Scientist: Let's start with the surface the binder covers. On the DUF2795 domain-containing protein from Intrasporangiaceae, it is mostly helical, with a short loop between helices. Greasy and small side chains sit beside charged ones of both signs. The binder is a nanobody, and I number both chains sequentially as shown, not by an antibody scheme.

Target sequence: MTDEEVRRMTMVHPAPGTTGDRADGSLAADLADLRLVLADQSFPARQDDLIAACLGRGTPSRLCCRLAKLSREAVYDDLGQVLADVEAAALATG

Starting binder sequence: EVQLVESGGGLVQPGGSLRLSCAASDYTVSIYLRGWYRQAPGKGREFVAAILWDGSTYYADSVKGRFTISRDNSKNTVYLQMNSLRAEDTAVYYCAADLPRDLDKRYWGQGTQVTVSS

Scientist: How does the starting binder sit there, and how solid is that picture?

Colleague: Every structure and every binding outcome here is computed by a model; nothing has been measured at the bench. In the predicted complex, the binder's Tyr32 in CDR1 packs against the target's Ser61 and Cys65. Tyr58 in CDR2 lies on Asp48 and Ile51 and hydrogen-bonds to Arg72. From the framework, Phe47 covers Ala52, Leu55 and Gly56, while Tyr37 hydrogen-bonds to the backbone of Leu55. CDR3 brings Asp98 to Ser61, Leu103 to Ser61 and Arg62, Asp104 into a salt bridge with Arg62, and Arg106 to the backbone of Thr59. One blemish is the binder's Asp61, which sits near the target's Asp49, like charge facing like.

Scientist: What verdict would you give Leu33 to Phe in CDR1 with Leu103 to Met in CDR3 for binding the target?

Colleague: Unfavourable; predicted binding goes down. Leu33 only grazes the target's Leu55 and Ser61, whereas Leu103 packs on Ser61 and Arg62 and pairs with Ser61 backbone to backbone. The model doesn't place this variant reliably, so its new contacts can't be read. Both changes keep the side chains greasy, and the old contacts don't explain the drop. The incumbent is still the starting design.

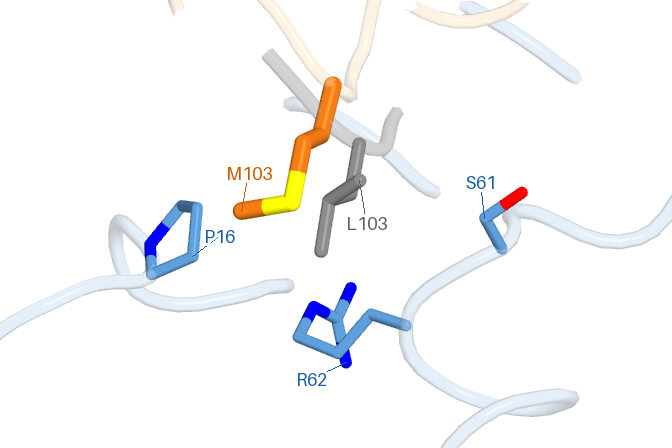
Leu103 to Met in close-up, with the old side chain gray, the new one orange and target residues Pro16, Ser61 and Arg62 blue; the variant is laid onto the earlier design's pose. Throughout, dashed lines are the polar contacts of just the one model drawn; a bond that most other predictions lack is treated as absent in the text.

Scientist: Is the variant with Tyr32 to Asn in CDR1 and Leu52 to Ile in CDR2 predicted to be a stronger binder than the incumbent?

Colleague: No, weaker. Tyr32 packs on the target's Ser61 and Cys65, and Leu52 lightly touches Ala68. Again there is no trustworthy pose for the variant. Asparagine is small and has no ring, so lost packing at position 32 is a plausible cause, though the two changes aren't separated. Neither is carried forward.

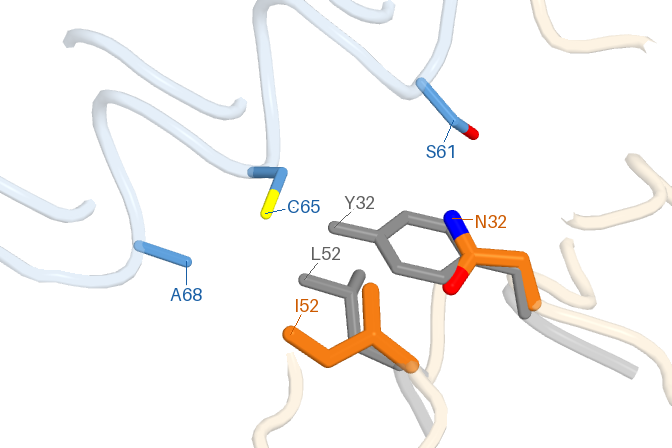
Tyr32 to Asn and Leu52 to Ile, laid onto the earlier design's pose, with target residues Ser61, Cys65 and Ala68.

Scientist: I'd welcome your opinion on whether Tyr32 to His in CDR1, together with Asp104 to Tyr in CDR3, pushes the predicted affinity up or down.

Colleague: Down. Tyr32 has the same packing role as before, and Asp104 forms the salt bridge with the target's Arg62. The model gives no dependable view of the replacements. Tyrosine carries no negative charge to pair with Arg62, which probably matters, but histidine's share of the loss is unknown. The incumbent stays unchanged.

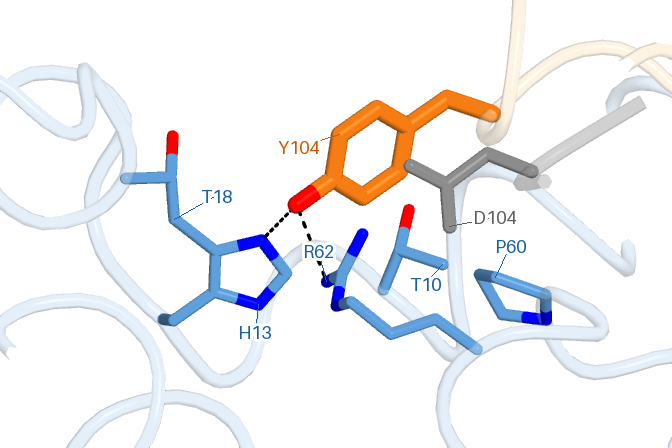
Asp104 to Tyr, with target residues Thr10, His13, Thr18, Pro60 and Arg62.

Scientist: Next, four changes together: Tyr58 to Phe in CDR2, and Asp98 to Leu, Asp104 to Thr and Arg106 to Gln in CDR3. What verdict would you give them?

Colleague: Strongly unfavourable; predicted binding falls a long way. Four contact residues change at once. Tyr58 packs on the target's Asp48 and Ile51 and bonds to Arg72; Asp98 bonds to Ser61, Asp104 to Arg62, and Arg106 to the backbone of Thr59. The new arrangement isn't resolved with confidence. Three charged side chains become neutral, which likely costs polar contacts, but no single change can be blamed. All four are dropped.

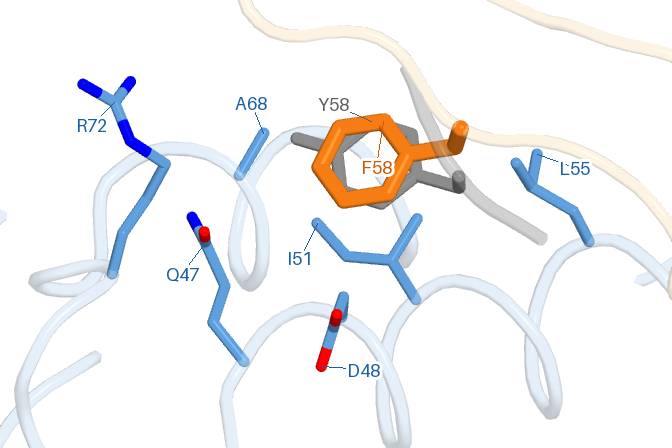
Tyr58 to Phe, with target residues Gln47, Asp48, Ile51, Leu55, Ala68 and Arg72.

Scientist: Is the variant with Ala50 to Glu and Tyr58 to Gly, both in CDR2, predicted to be stronger than the incumbent?

Colleague: No, much weaker. Ala50 makes slight contact with the target's Leu55, and Tyr58 has the larger role on Asp48, Ile51 and Arg72. The variant's own contacts are too uncertain to use. Glycine has no side chain to replace the tyrosine ring, and glutamate puts a charge near greasy Leu55; either could hurt. Neither change is kept.

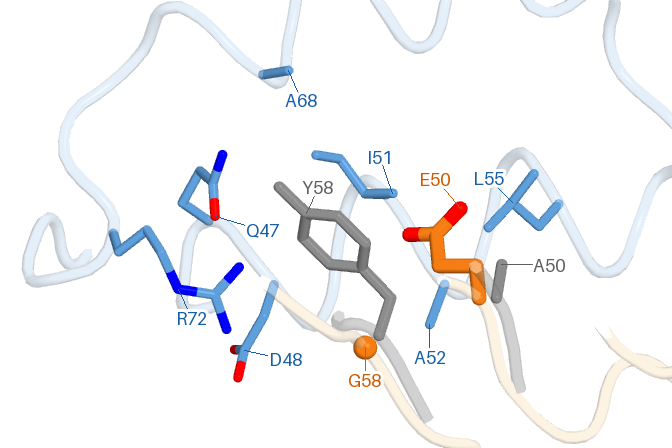
Tyr58 to Gly and Ala50 to Glu, laid onto the earlier design's pose, with target residues including Asp48, Ile51, Leu55 and Arg72.

Scientist: Staying in CDR2, do Leu52 to Ile and Thr57 to Glu push the predicted affinity up or down?

Colleague: Up. Ile52 keeps the light touch on the target's Ala68 that Leu52 had. Position 57 had no steady contact, and Glu57 now just reaches Arg72. A negative side chain near a positive one is a reasonable source of the gain, though the contact is slight and the changes came as a pair. Both are carried forward, so the incumbent now has Ile52 and Glu57.

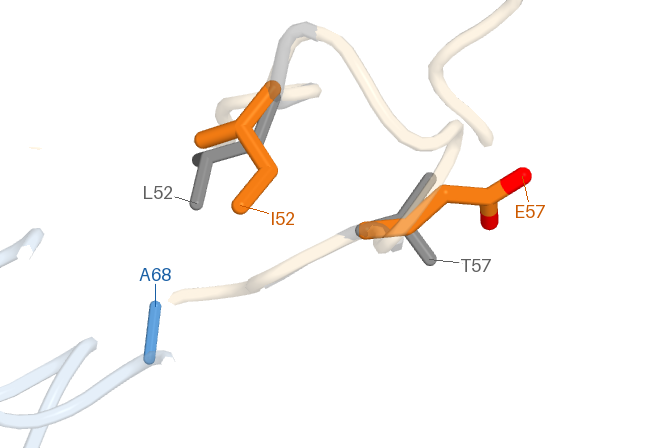
Leu52 to Ile and Thr57 to Glu, with the old binder laid onto the new pose and target residue Ala68 drawn.

Scientist: On that new incumbent, what verdict would you give Tyr32 to Gln in CDR1 with Ala50 to Gly in CDR2?

Colleague: Strongly unfavourable; predicted binding goes well down. Tyr32 still packs on the target's Ser61 and Cys65, and Ala50 still brushes Leu55. What replaces those contacts can't be stated, because the pose isn't reliable. Glutamine lacks the aromatic ring, as asparagine did, so poorer packing is the likeliest reading. The incumbent keeps Tyr32 and Ala50.

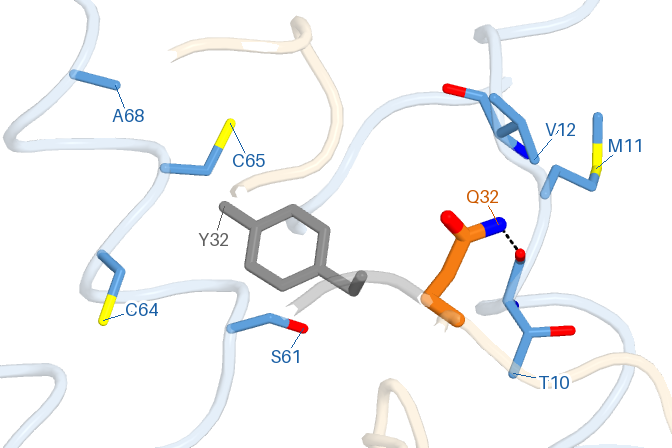
Tyr32 to Gln, with target residues including Met11, Ser61, Cys64, Cys65 and Ala68.

Scientist: Is the variant with Asp104 to Glu and Arg106 to Gln, both in CDR3, predicted to bind more strongly than the incumbent?

Colleague: No, far weaker. Asp104 holds the target's Arg62 by a salt bridge, and the side chain of Arg106 hydrogen-bonds to the backbone of Thr59. The model is unsure where the new side chains go. Glutamate keeps the negative charge while glutamine loses the positive one, so I lean towards position 106 as the problem, without proof. Both changes are left behind.

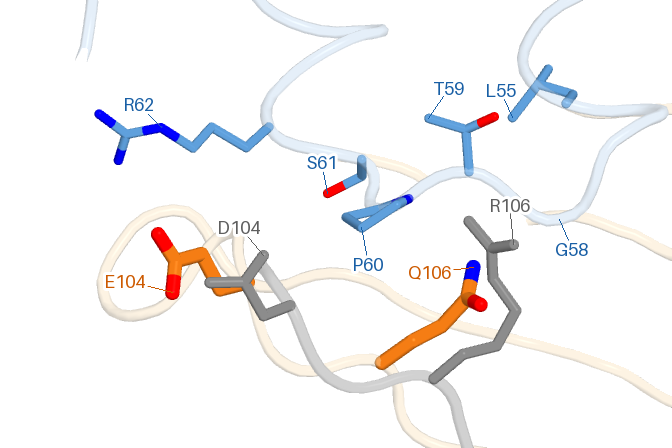
Asp104 to Glu and Arg106 to Gln, with target residues including Gly58, Thr59, Pro60, Ser61 and Arg62.

Scientist: Four changes in CDR3 now: Asp98 to Pro, Pro100 to Tyr, Leu103 to Arg and Asp104 to Glu. Up or down in predicted affinity?

Colleague: Down, and by a large margin. In the incumbent, Asp98 bonds to the target's Ser61, Leu103 pairs through its backbone with Ser61 and Arg62, and Asp104 bridges to Arg62. Pro100 has no steady contact. No confident structure shows what follows. Proline's side chain can't make the polar contact aspartate makes, which may be part of it, but the changes aren't separated. The incumbent stands.

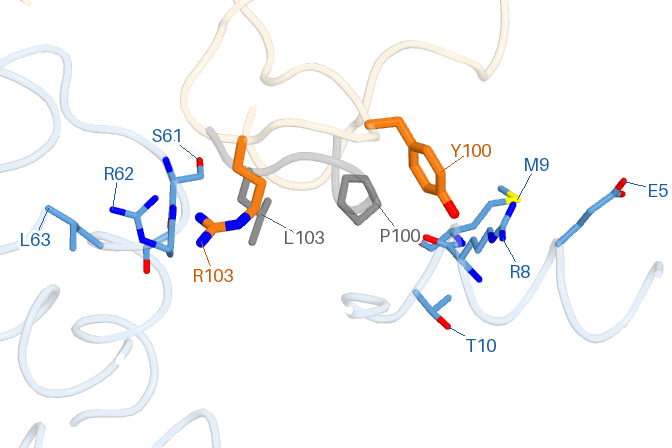
Leu103 to Arg and Pro100 to Tyr, laid onto the earlier design's pose, with target residues including Glu5, Arg8, Ser61 and Arg62.

Scientist: What verdict would you give Ile52 to Leu and Glu57 to Thr in CDR2, with Pro100 to Ser and Asp104 to Glu in CDR3?

Colleague: Neutral; predicted binding is flat. Here the contacts are readable. Leu52 touches the target's Ala68 as lightly as Ile52 did, Thr57 still grazes Arg72, and Ser100 stays clear of the target. Glu104 keeps the salt bridge with Arg62, presumably because the charge is preserved. That strengthens the suspicion about Gln106 in the earlier pair. It also leaves the value of Ile52 and Glu57 less certain, since reverting them costs nothing visible here. The incumbent isn't replaced.

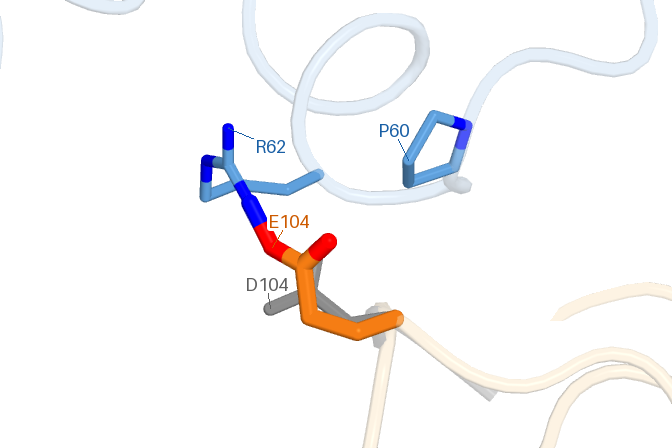
Asp104 to Glu, with target residues Pro60 and Arg62.

Scientist: Consider Thr28 to Val and Leu33 to Ile in CDR1, plus Asp98 to Gln and Arg106 to Asp in CDR3. Is that variant predicted to be stronger than the incumbent?

Colleague: No, far weaker. Thr28 makes no steady contact, but Leu33 packs on the target's Leu55, Asp98 bonds to Ser61, and Arg106 reaches the backbone of Thr59. The variant's placement is too doubtful to describe. Aspartate at 106 is shorter than arginine and opposite in charge, so it is a poor stand-in, though it may not be the only cause. None of the four is retained.

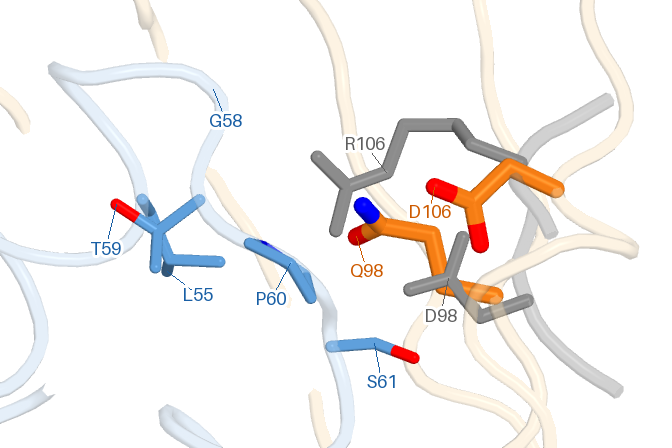
Arg106 to Asp and Asp98 to Gln, with target residues Leu55, Gly58, Thr59, Pro60 and Ser61.

Scientist: Do Val29 to Asn in CDR1 and Trp53 to Asp in CDR2 push the predicted affinity up or down?

Colleague: Up, by a large margin. Neither position has a steady target contact before or after. The visible gain is next door: the backbone of Glu57 now hydrogen-bonds to the target's Arg72. Contacts alone don't explain so big an effect. Both changes swap a greasy side chain for a polar one away from the target, which may suit the binder itself, but that is a guess. Asn29 and Asp53 join the incumbent.

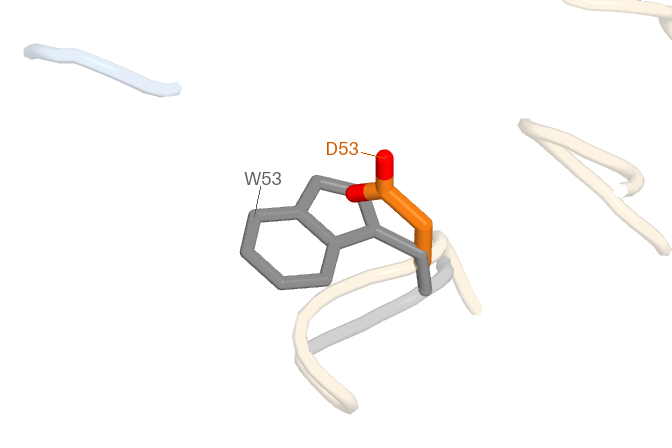
Trp53 to Asp, with no target residue close enough to be drawn.

Scientist: What verdict would you give Asn29 back to Val in CDR1, combined with Leu103 to Lys in CDR3?

Colleague: Unfavourable; predicted binding goes down. Val29 touches nothing on the target, as Asn29 did. Lys103 keeps its packing on Ser61 and Arg62 and adds Cys65, but its backbone now pairs only with Ser61, not Arg62. That lost hydrogen bond may contribute, and so may the return of valine; the pair can't be split. The incumbent keeps Asn29 and Leu103.

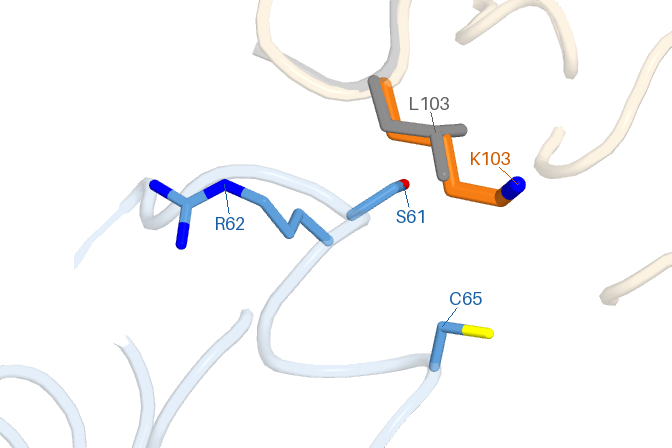
Leu103 to Lys, with target residues Ser61, Arg62 and Cys65.

Scientist: Lysine at 103 again, this time with Glu57 to Ser in CDR2. Is this variant predicted to be stronger than the incumbent?

Colleague: No, far weaker. Lys103 keeps both backbone hydrogen bonds, to the target's Ser61 and Arg62, and also packs on Cys65. Ser57, however, loses the steady contact with Arg72 that the backbone of Glu57 made. The like-charge approach of the binder's Asp61 to Asp49 also disappears, which shouldn't hurt. Losing the negative side chain near Arg72 is my best suspect. Neither change goes forward.

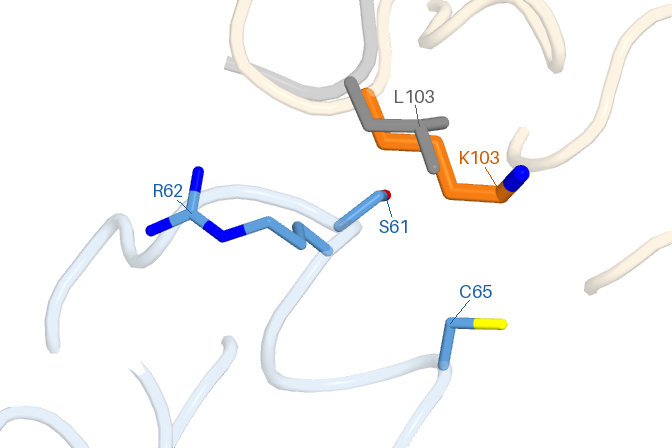
Leu103 to Lys in the variant with Glu57 to Ser, with target residues Ser61, Arg62 and Cys65.

Scientist: Would Leu33 to Gln in CDR1 and Tyr58 to Arg in CDR2 move the predicted affinity up or down?

Colleague: Down, steeply. Leu33 packs on the target's Leu55, and Tyr58 on Asp48 and Ile51. The model offers no firm pose to show the outcome. Glutamine sets a polar group against a greasy leucine, and arginine gives up the aromatic ring, so both changes are plausible culprits. Leu33 and Tyr58 remain in the incumbent.

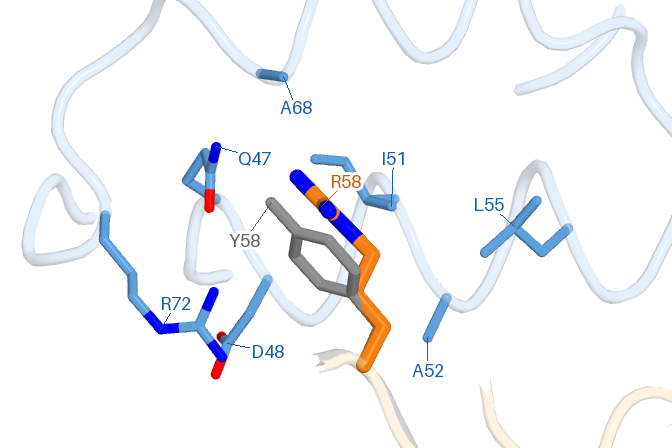
Tyr58 to Arg, laid onto the earlier design's pose, with target residues including Asp48, Ile51, Leu55 and Arg72.

Scientist: What verdict would you give Tyr58 to Lys in CDR2 with Asp98 to Ser, Leu103 to Trp and Asp104 to Gln in CDR3?

Colleague: Strongly unfavourable; predicted binding drops far. The old contacts cover much of the site: Tyr58 on the target's Asp48 and Ile51, Asp98 on Ser61, Leu103 on Ser61 and Arg62, and Asp104 bridging to Arg62. Their replacements aren't placed with any certainty. Neutral glutamine can't form that salt bridge, a likely part of the loss, but the four aren't separated. All are discarded.

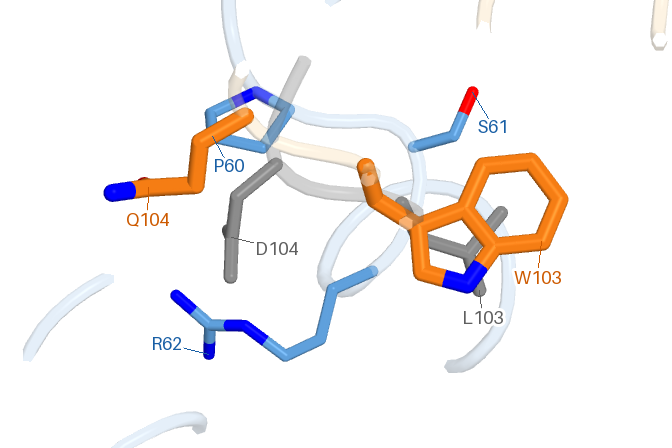
Leu103 to Trp and Asp104 to Gln, laid onto the earlier design's pose, with target residues Pro60, Ser61 and Arg62.

Scientist: Now Arg34 to Met in CDR1, with Pro100 to Ser, Arg101 to Ser and Leu103 to Lys in CDR3. Is the variant predicted to be stronger than the incumbent?

Colleague: Yes, stronger. Positions 34, 100 and 101 have no steady target contact before or after. Lys103 keeps the backbone hydrogen bonds to the target's Ser61 and Arg62, keeps packing on both, and adds Cys65. Its longer side chain may help, but the same lysine sat in two weaker variants, so it can't take the credit alone. All four changes are carried forward.

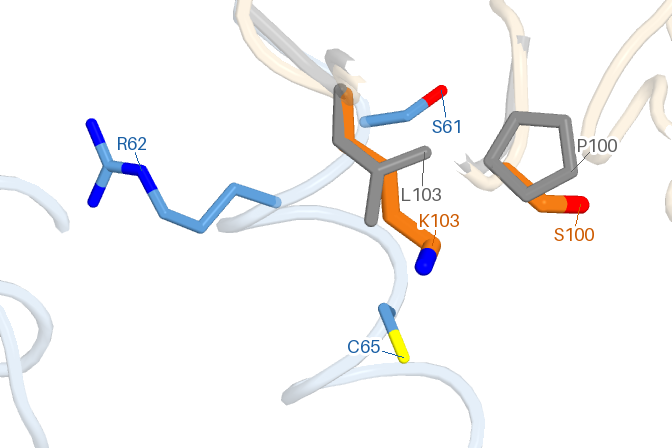
Leu103 to Lys and Pro100 to Ser, with target residues Ser61, Arg62 and Cys65.

Scientist: On that incumbent, do Tyr32 to Trp and Leu33 to Gly in CDR1, with Asp98 to Leu and Arg106 to Ser in CDR3, push the predicted affinity up or down?

Colleague: Down, by a large margin. The whole pose shifts. Trp32 packs on the target's Cys64 and Cys65 but leaves Ser61, Gly33 loses Leu55, Leu98 only skims Leu55 and Ser61, and Ser106 no longer reaches Thr59. Lys103, though unchanged, loses its backbone hydrogen bonds to Ser61 and Arg62. Swapping charged residues for neutral ones at 98 and 106 probably contributes, but the effects are entangled. None of the four is kept.

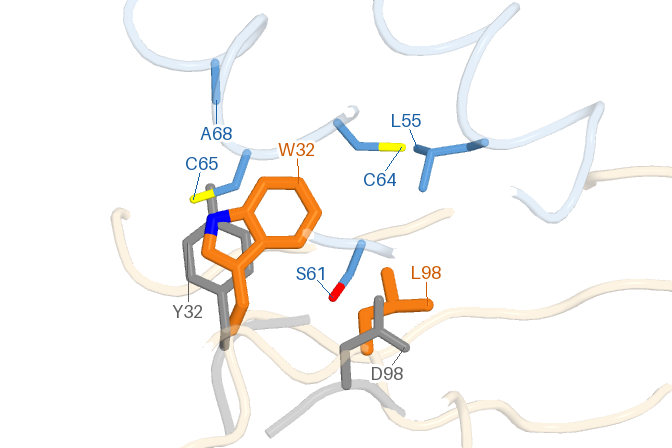
Tyr32 to Trp and Asp98 to Leu, with the old binder laid onto the new pose and target residues Leu55, Ser61, Cys64, Cys65 and Ala68.

Scientist: So which design stands at the end?

Colleague: The one with Asn29, Met34, Ile52, Asp53, Glu57, Ser100, Ser101 and Lys103. It is predicted to bind far better than the starting design, and its modelled interface is confident. The framework's Lys64 also forms a salt bridge with the target's Asp49.

Final binder sequence: EVQLVESGGGLVQPGGSLRLSCAASDYTNSIYLMGWYRQAPGKGREFVAAIIDDGSEYYADSVKGRFTISRDNSKNTVYLQMNSLRAEDTAVYYCAADLSSDKDKRYWGQGTQVTVSS

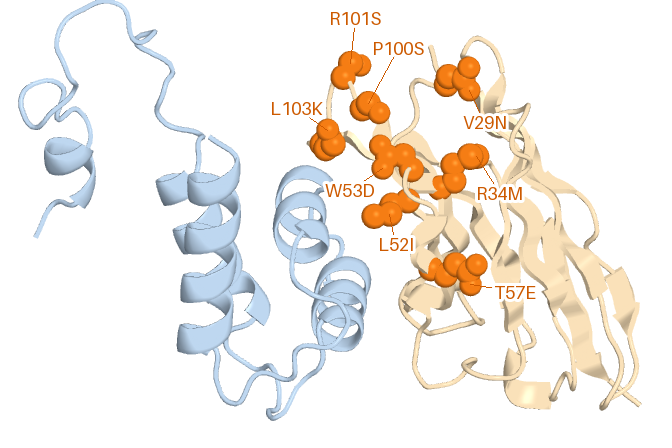
The whole final complex, with the target pale blue, the binder pale orange and the side chains that differ from the start shown as orange spheres.

Scientist: What does this target want from a binder, then?

Colleague: The predictions favor tyrosine at 32, packed on the target's Ser61 and Cys65; Asn, His, Gln and Trp all appear only in weaker variants. They favor tyrosine at 58 as well, against Asp48 and Ile51, since Phe, Gly, Arg and Lys all come with large losses. Leucine at 33 suits greasy Leu55, and no replacement tried there helps.

In CDR3, the advice is to keep aspartate at 98 for Ser61 and arginine at 106 for the backbone of Thr59. Every variant altering either falls far, though always alongside other changes. Position 104 needs a negative charge for Arg62: glutamate can hold the salt bridge, while neutral replacements appear only in losing variants. Position 103 accepts lysine in the right company, but not on every background.

Near Arg72, glutamate at 57 looks useful, though threonine once did as well. Away from the contacts, polar residues at 29 and 53 come with a large predicted gain that the interface doesn't explain. What to avoid is stripping the ring from 32 or 58, or the charge from 98, 104 or 106.